# Antibody Fv design against a bacterial acyl carrier protein

The target was a bacterial acyl carrier protein, a small protein of the kind that holds growing acyl chains during biosynthesis.

Target sequence: MSEDIGVADRVVALLTQRLGILPEMVKPTAELAEDLGVDSVDAVEFTLGLEREFNVALPDQVIADVRTVQDVIDLVRERTRALSEAGRG

Starting antibody Fv: VH: QVQLVQSGAEVKETGESLNISCKVSGNSSTGKYFSWVRQMPGNGLEWMGRINPDNSRTNYRPSFQGHVTISADKSTSTAYLQWRSLKASDTAMYYCARLTRVELAGRFPYYLLLIWGQGTMVTVSS VL: EIVMTQSPLTLPVTPGAPASISCRSSQSLHFVMFGDFLDWYLQKPGQSPQLLIYLVSNRASGVPDRFSGSGSGTDFTLKISRVEAEDVGVYYCMQRLRGYDFGQGTRLEIK

Backbone model:
């Protein structure tokens, strides 16, 4: 099963279900802080949710450039692909 | 100067409902969220939950989830803490606090419980 | 969810002497992008709580520089270099990494 197909839906689910953000606000171009109202407490909860949901590590230097929902999706896809390749090694 | 003005002290009996309020007074708000904090007699502070009045998104401490309801009326800049059925253990001082952003490096705003209401004493007798 | 433990619970101090209050968390409060999510509050007798220090070491506006905070991870300290009569009250640390949890409070008294 391709995990890349479900990543976007699962990221959106964390924002809507875990953080309570209205689904219609969660567009790929939406900025987490300015458009979705994610504050520091939300960001920690969201980051830990992402790490658990996708079994990935999201250290500071890879998160530093994240601004939008699409950036999160791209980052998660990148990190899960890297883990899959390492696990095959 | 922004102030939070809470509704007056309440003396109630177990089983009664109660709605206490917290209204922003003064100039325009610099904050985002309201929080409610409980202080039982002779005890410390306990955060109960917060609400974003712009979209009614709430976060509760799990021990208060389903026990109280936090709501807000954006048009009147007022937050509410509500009980359907009071217990004697609800006797406490209740503070509201306005969460205010600070300027910090980083992408996500950090909100502090900076502005506090005067408190509402709730006494529940059986 | 995160247990915050303060010591001592009561702190009698001679005026002009230094004071130190310890706050320990059951989990690290460090999040790499944001630092350590630990704030300090003071509740003076008969008053609402007031913010003293946020993010470990930043003094809130109007807080005298005799107040300082330090620490990281799970171990944090509030220091008052010279205690004054107006400093009497209960001091609370608070974590805000996951929700909001206060310590039990440290009651500072003048002896």
């Amino acid at each position: 099963m391709s995990e890349d197909i479900g990543v976007a839906d699962r990221v959106v689910a964390l924002l809507t279900q875990r953080l309570g953000i209205l689904p219609e606000m969660v567009k790929p171009t939406a900025e987490l802080a300015e458009d979705l109202g994610v504050d520091s407490v939300d960001a920690v909860e969201f980051t830990l949710g992402l790490e658990r949901e996708f079994n990935v590590a999201l250290p500071d230097q890879v998160i530093a450039d994240v601004r939008t929902v699409q950036d999160v999706i791209d980052l998660v896809r990148e990190r899960t692909r890297a883990l899959s390749e390492a696990g095959r090694g | 100067q922004v102030q939070l003005v809470q509704s007056g002290a309440e003396v109630k009996e177990t089983g009664e409902s109660l709605n206490i309020s917290c209204k922003v007074s003064g100039n325009s708000s610099t904050g985002k969220y309201f929080s409610w904090v409980r202080q039982m007699p002779g005890n410390g502070l306990e955060w109960m939950g917060r609400i974003n009045p712009d979209n009614s998104r709430t976060n509760y401490r799990p021990s208060f989830q389903g026990h109280v309801t936090i709501s807000a009326d954006k048009s009147t800049s007022t937050a509410y803490l509500q009980w359907r059925s009071l217990k004697a253990s609800d006797t406490a001082m209740y503070y509201c606090a306005r969460l205010t952003r600070v300027e910090l490096a980083g992408r996500f705003p950090y909100y502090l419980l900076l502005i506090w209401g005067q408190g509402t004493m709730v006494t529940v007798s059986s | 969810e995160i247990v915050m433990t303060q010591s001592p619970l009561t702190l009698p101090v001679t005026p002009g002497a230094p004071a130190s209050i310890s706050c320990r968390s059951s989990q690290s409060l460090h999040f790499v992008m944001f630092g350590d999510f630990l704030d300090w509050y003071l509740q003076k007798p008969g008053q609402s709580p007031q913010l003293l220090i946020y993010l470990v070491s930043n003094r809130a506006s109007g807080v005298p520089d005799r107040f300082s905070g330090s620490g990281s991870g799970t171990d944090f300290t509030l220091k008052i270099s010279r205690v004054e009569a107006e400093d009497v009250g209960v001091y609370y640390c608070m974590q805000r990494l996951r929700g909001y949890d206060f310590g039990q409070g440290t009651r500072l008294e003048i002896k």

The site centred on the target's acidic D39 and D42, the neighbouring S40 and the hydrophobic V44 and L48. It was flanked by L19–I21, L32–V38 and D60–R67. Numbering runs sequentially along each chain, without an antibody numbering scheme.

All structures and effects described here came from computation, not from experiment. Each candidate was built on the best design so far and compared with it.

## 1. CDR-H3 and CDR-L3

Heavy-chain R107→P / light-chain R98→L was predicted to improve binding. Heavy-chain R107 had lain against the like-charged target R67, whereas proline packed on target A64. Light-chain L98 kept the contact with target L48, now pairing leucine with leucine. Less repulsion or a better hydrophobic match could explain the gain, and both substitutions were carried forward.

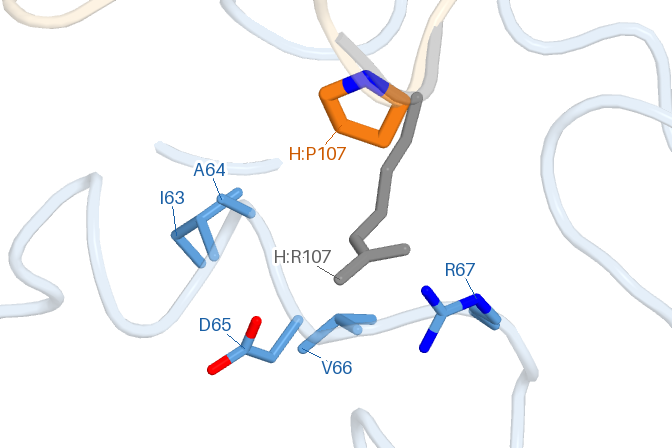
Heavy-chain R107→P near target A64 and R67, with the old side chain gray, the new one orange and target residues blue. Here and below, any dashes link polar atoms that lie close in one sampled model; the text follows the consensus of the predictions, so the two can differ.

## 2. CDR-H3 and CDR-L1

With heavy-chain F108→G / light-chain V32→F, the candidate scored far below the best design so far and could not be placed reliably. Heavy-chain F108 had rested against target L32, V38, D39 and A43, a mostly nonpolar patch that glycine cannot fill. The larger light-chain residue may also have crowded target D60.

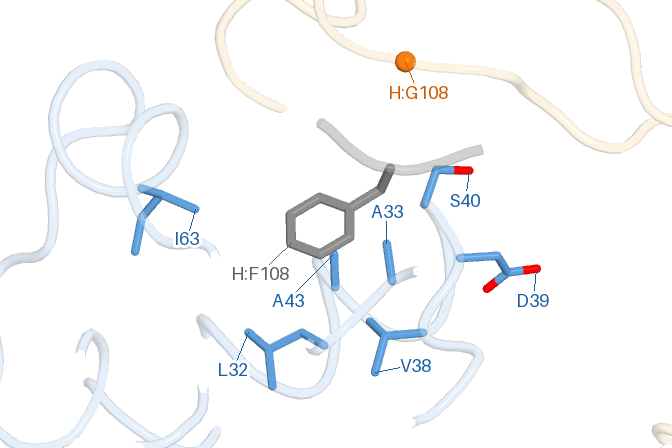
Heavy-chain F108→G, overlaid on the earlier pose, with target L32, V38, D39 and A43.

## 3. CDR-H2 and CDR-L1

Heavy-chain R50→Y / light-chain F31→V / F34→W was predicted to be severely damaging, leaving the binding mode uncertain. Tyrosine cannot reproduce the salt bridges from heavy-chain R50 to target D39 and D42. Valine also offered less surface where light-chain F31 had met target V44 and T47, while light-chain F34 had only grazed V44.

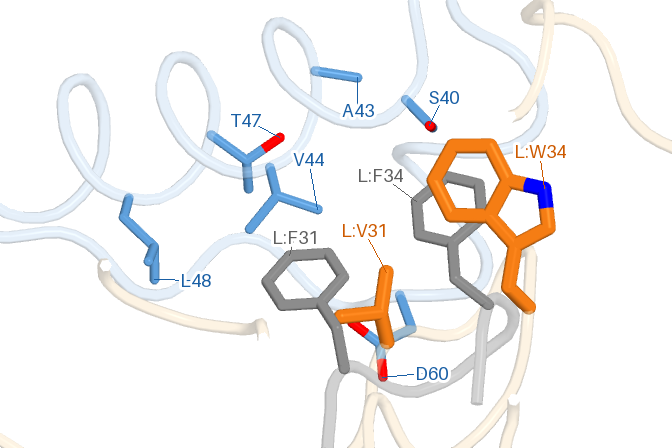
Light-chain F31→V / F34→W near target V44 and T47.

## 4. CDR-H3 and CDR-L3

The modelled interaction got weaker with heavy-chain Y110→N / light-chain R96→N. Heavy-chain position 110 traded packing on target S40 for a hydrogen bond, and light-chain position 96 stayed marginal to target S40 and V41. Heavy-chain Y33 lost its packing on target D39, so the new bond may not have repaid the lost contact.

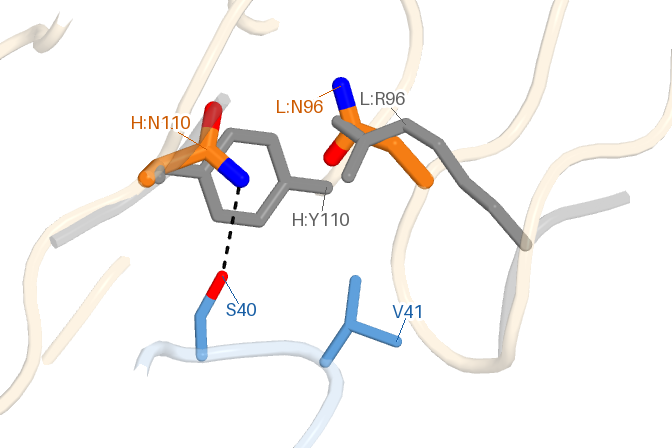
Heavy-chain Y110→N / light-chain R96→N beside target S40 and V41.

## 5. CDR-H2, CDR-H3 and CDR-L3

Heavy-chain R57→I / Y110→S / light-chain L98→Y was expected to reduce affinity. Heavy-chain R57 had formed a salt bridge with target D42 and hydrogen-bonded to the backbone of L19 and G37; isoleucine merely packed on L19. The serine hardly reached target S40, and the tyrosine stayed on target L48. The pose shifted and heavy-chain R50 lost its salt bridges, which a new one from heavy-chain K32 to target D39 apparently did not offset.

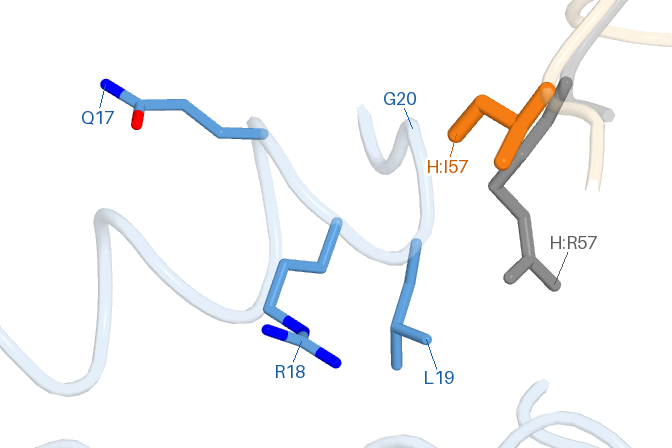
Heavy-chain R57→I near target L19 and G20, with the old binder overlaid on the new pose.

## 6. CDR-H3 and CDR-L3

Heavy-chain Y110→K / L114→E / light-chain L97→F was expected to enhance affinity. Light-chain F97 kept the contact with target V44 using a larger nonpolar side chain, and light-chain Y100 gained packing on target V41. Heavy-chain K110 only brushed target S40, and position 114 had no stable contact either way. Better hydrophobic coverage is plausible, but no substitution was isolated, and all three were kept.

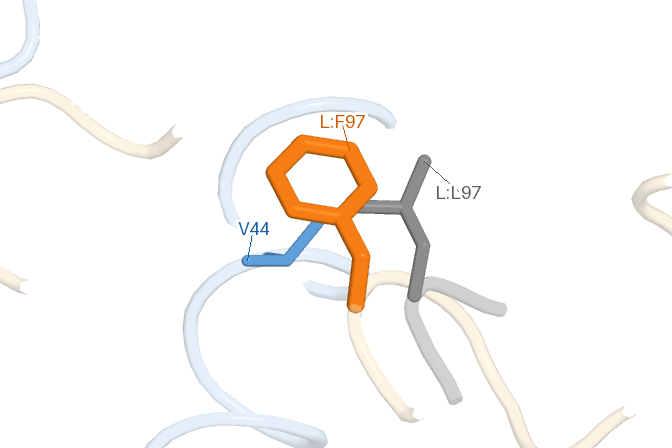
Light-chain L97→F against target V44.

## 7. CDR-H3, CDR-L1 and CDR-L3

Heavy-chain P109→W / light-chain M33→Q / L98→N was predicted to impair binding sharply, and no dependable pose emerged. The backbone of heavy-chain P109 had hydrogen-bonded to that of target S40, and replacing a rigid proline with bulky tryptophan may have disturbed this geometry. Polar asparagine was probably a poor substitute for light-chain L98 against target V44, E45 and L48. Light-chain M33 had scarcely met target A64.

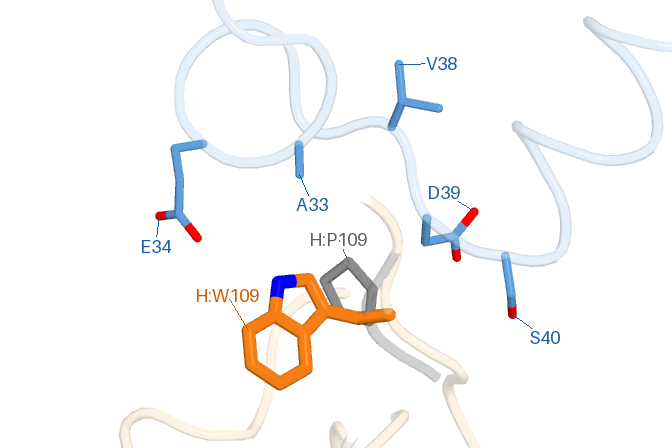
Heavy-chain P109→W near target V38, D39 and S40.

## 8. CDR-H2 and CDR-L3

The candidate carrying heavy-chain R50→F / R57→P / light-chain F97→A scored far below the best design so far, with no trustworthy placement. It lacked the arginines that had paired with target D39 and D42, as well as the ring on target V44. Any of these losses could have contributed.

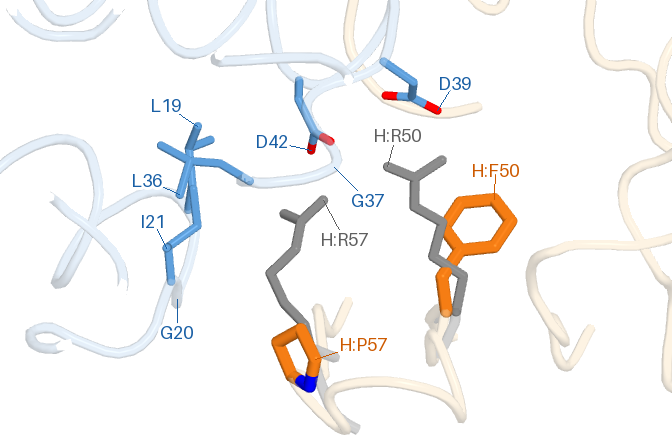
Heavy-chain R50→F / R57→P, overlaid on the earlier pose, with target L19, G37, D39 and D42.

## 9. CDR-H2 and CDR-H3

Heavy-chain R57→Y / Y111→F made the modelled interaction much weaker. Heavy-chain Y57 packed along target R18–G20 and hydrogen-bonded to the R18 backbone, but lost the D42 salt bridge and the backbone bonds to L19 and G37. Since heavy-chain F111 still packed on target D39, the arginine's removal was the likelier cause.

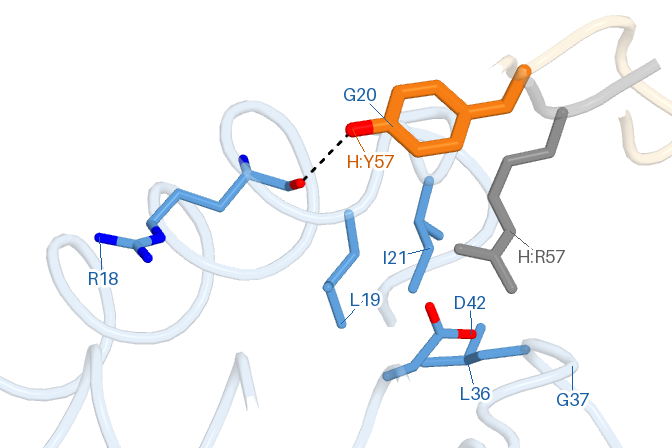
Heavy-chain R57→Y among target R18, L19, G20 and D42.

## 10. CDR-H3, CDR-L1 and CDR-L3

Heavy-chain P107→R / light-chain F34→Y / R96→S was predicted to be advantageous. The restored heavy-chain arginine again lay against target R67, but now also hydrogen-bonded to the V66 backbone. Light-chain Y34 had no stable contact and S96 only grazed target V41, while light-chain V32 gained packing on target Q61. All three were carried forward, and the result cast doubt on charge repulsion as the explanation for candidate 1.

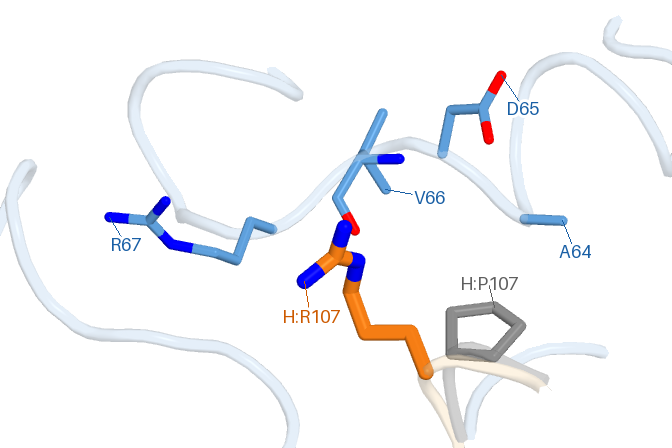
Heavy-chain P107→R beside target V66 and R67.

## 11. CDR-H1 and CDR-L1

Heavy-chain Y33→F / light-chain F31→L was predicted to be tolerated, scoring about level, and was not adopted. Without its hydroxyl, heavy-chain position 33 lost the hydrogen bond to the target G37 backbone and packed on D39 instead. Light-chain position 31 exchanged contact with target D60 for V44. The new packing may have balanced the losses.

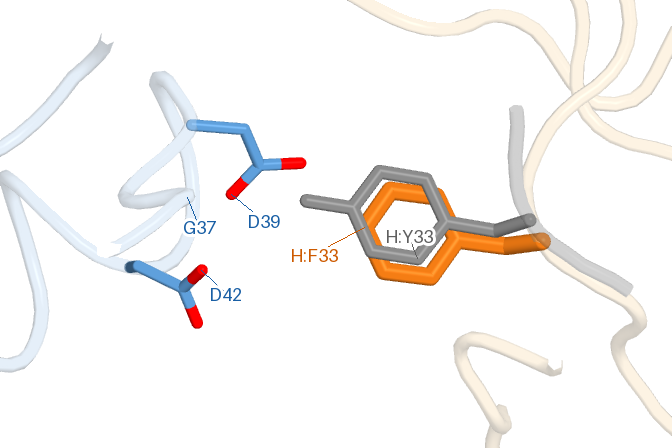
Heavy-chain Y33→F near target G37 and D39.

## 12. CDR-H2 and CDR-L3

Heavy-chain R57→N / light-chain G99→Q was predicted to impair binding. The short, neutral asparagine retained only packing on target G20, losing the salt bridge and backbone bonds. Light-chain position 99 stayed peripheral to target V41, again pointing to the arginine.

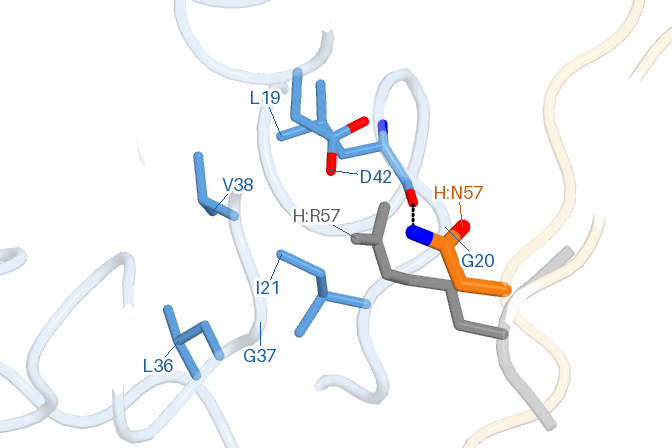
Heavy-chain R57→N near target L19, G20, G37 and D42.

## 13. CDR-H2 and CDR-L3

A large drop in affinity was expected from heavy-chain R50→Y / light-chain S96→F / L98→A, and the pose was unresolved. Tyrosine removed a positive charge facing target D39 and D42, and alanine offered little to target V44 and L48. Phenylalanine added bulk at a position that had hardly touched target V41.

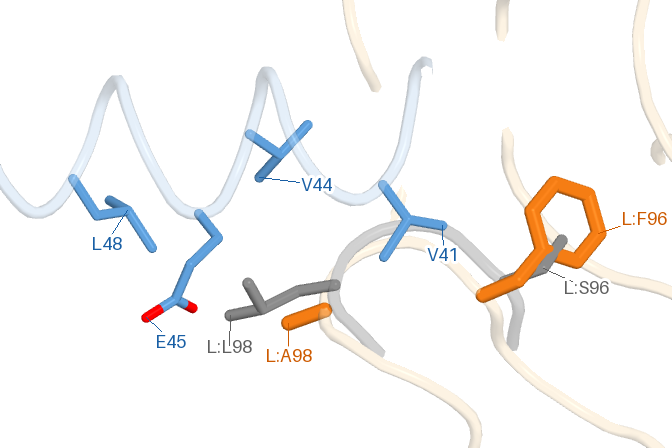
Light-chain S96→F / L98→A, overlaid on the earlier pose, with target V41, V44 and L48.

## 14. CDR-H1, CDR-H2 and CDR-L1

Heavy-chain Y33→M / R50→D / light-chain F31→Y scored below the best design so far. Heavy-chain D50 made no lasting contact, as might be expected of an acid replacing the partner of target D39 and D42. Heavy-chain M33 lost the bond to target G37. Light-chain Y31 reached target V44 as well as D60, apparently without compensating.

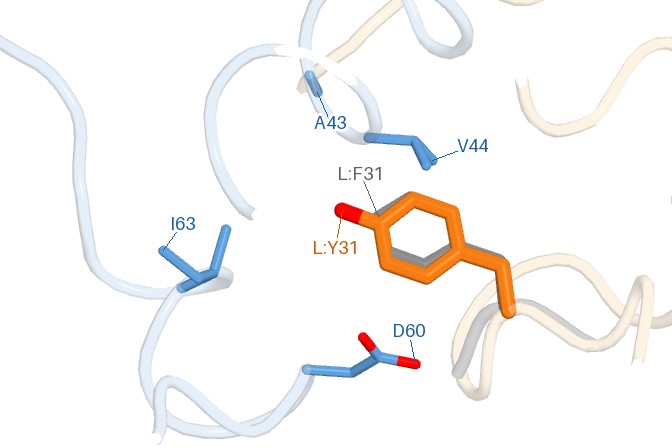
Light-chain F31→Y between target V44 and D60.

## 15. CDR-H3, CDR-L1 and CDR-L3

Heavy-chain K110→R / light-chain F31→I / S96→R was predicted to be highly damaging and gave no credible pose. Of the replaced residues, only light-chain F31 had made a firm contact, with target D60, and light-chain R96 had been present in earlier leading designs. The contacts did not explain so large a loss.

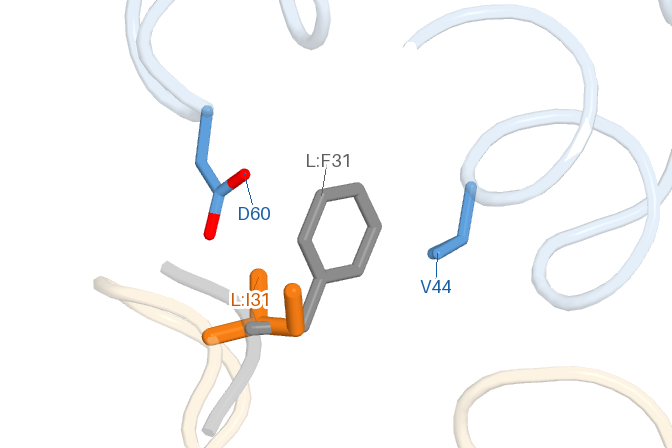
Light-chain F31→I, overlaid on the earlier pose, with target V44 and D60.

## 16. CDR-H2, CDR-L1 and CDR-L3

The modelled interaction was essentially unchanged by heavy-chain N59→R / light-chain F37→N / L98→Y, so none was kept. Heavy-chain R59, at a previously marginal position, formed salt bridges with target D42 and E45 and a hydrogen bond to the R18 backbone. Light-chain Y98 preserved the leucine's contacts, but N37 lost the packing on target S40. Gains and losses may have cancelled.

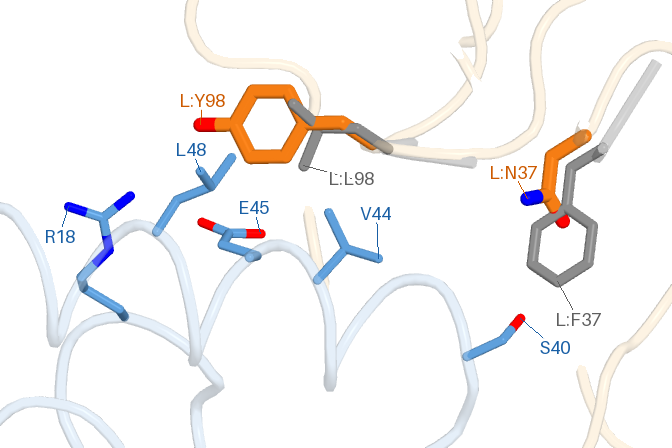
Light-chain F37→N / L98→Y with target S40, V44, E45 and L48.

## 17. CDR-H2 and CDR-H3

Heavy-chain R57→W / F108→N was expected to reduce affinity greatly. Tryptophan kept only the packing on target G20. Asparagine hydrogen-bonded to the target V38 backbone but no longer reached L32 or A43, so charge pairing and nonpolar contact were lost together.

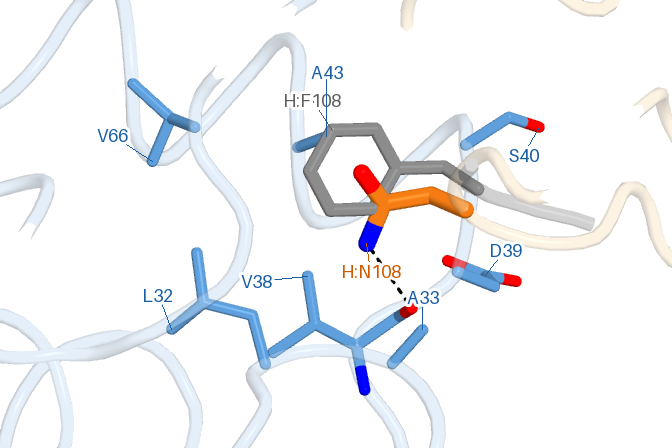
Heavy-chain F108→N near target L32, V38 and A43.

## 18. CDR-H2 and CDR-H3

With heavy-chain R57→E / F108→Y, the modelled interaction got weaker. Glutamate reversed the charge that had paired with target D42 and packed only on G20. Tyrosine kept most of the ring's contacts, exchanging target L32 for A33, which may be why the loss was milder than in candidate 17.

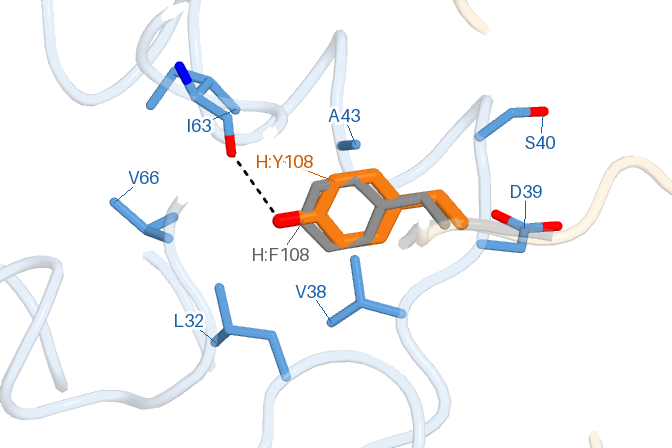
Heavy-chain F108→Y near target L32, V38, D39 and A43.

## What the predictions favor

Candidate 10 was the best design overall, scoring far above the start with a confidently modelled interface. Its net substitutions were heavy-chain Y110→K / L114→E / light-chain F34→Y / R96→S / L97→F / R98→L.

Final sequence: VH: QVQLVQSGAEVKETGESLNISCKVSGNSSTGKYFSWVRQMPGNGLEWMGRINPDNSRTNYRPSFQGHVTISADKSTSTAYLQWRSLKASDTAMYYCARLTRVELAGRFPKYLLEIWGQGTMVTVSS VL: EIVMTQSPLTLPVTPGAPASISCRSSQSLHFVMYGDFLDWYLQKPGQSPQLLIYLVSNRASGVPDRFSGSGSGTDFTLKISRVEAEDVGVYYCMQSFLGYDFGQGTRLEIK

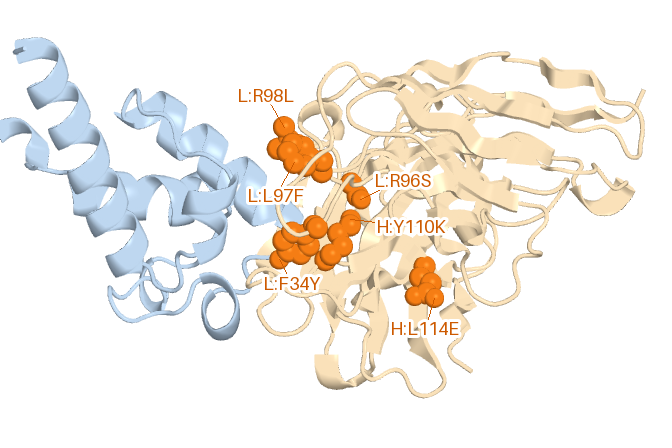
The final complex, with the target pale blue, the binder pale orange and side chains differing from the start as orange spheres.

The predictions favored arginines at heavy-chain positions 50 and 57, facing target D39 and D42, with R57 also bonding to the target backbone. They favored an aromatic ring at heavy-chain 108 against target V38 and A43, and retaining heavy-chain P109 beside target S40. Sizeable hydrophobic side chains at light-chain 97 and 98 suited target V44 and L48. Heavy-chain positions 33 and 107 appeared more flexible.

The predictions argued against neutral or acidic replacements for heavy-chain R50 and R57, and against small or polar residues on the hydrophobic patches. Valine and isoleucine at light-chain 31 appeared only in candidates that scored far lower, whereas leucine was tolerated. Because substitutions always came in groups, these preferences remain inferences.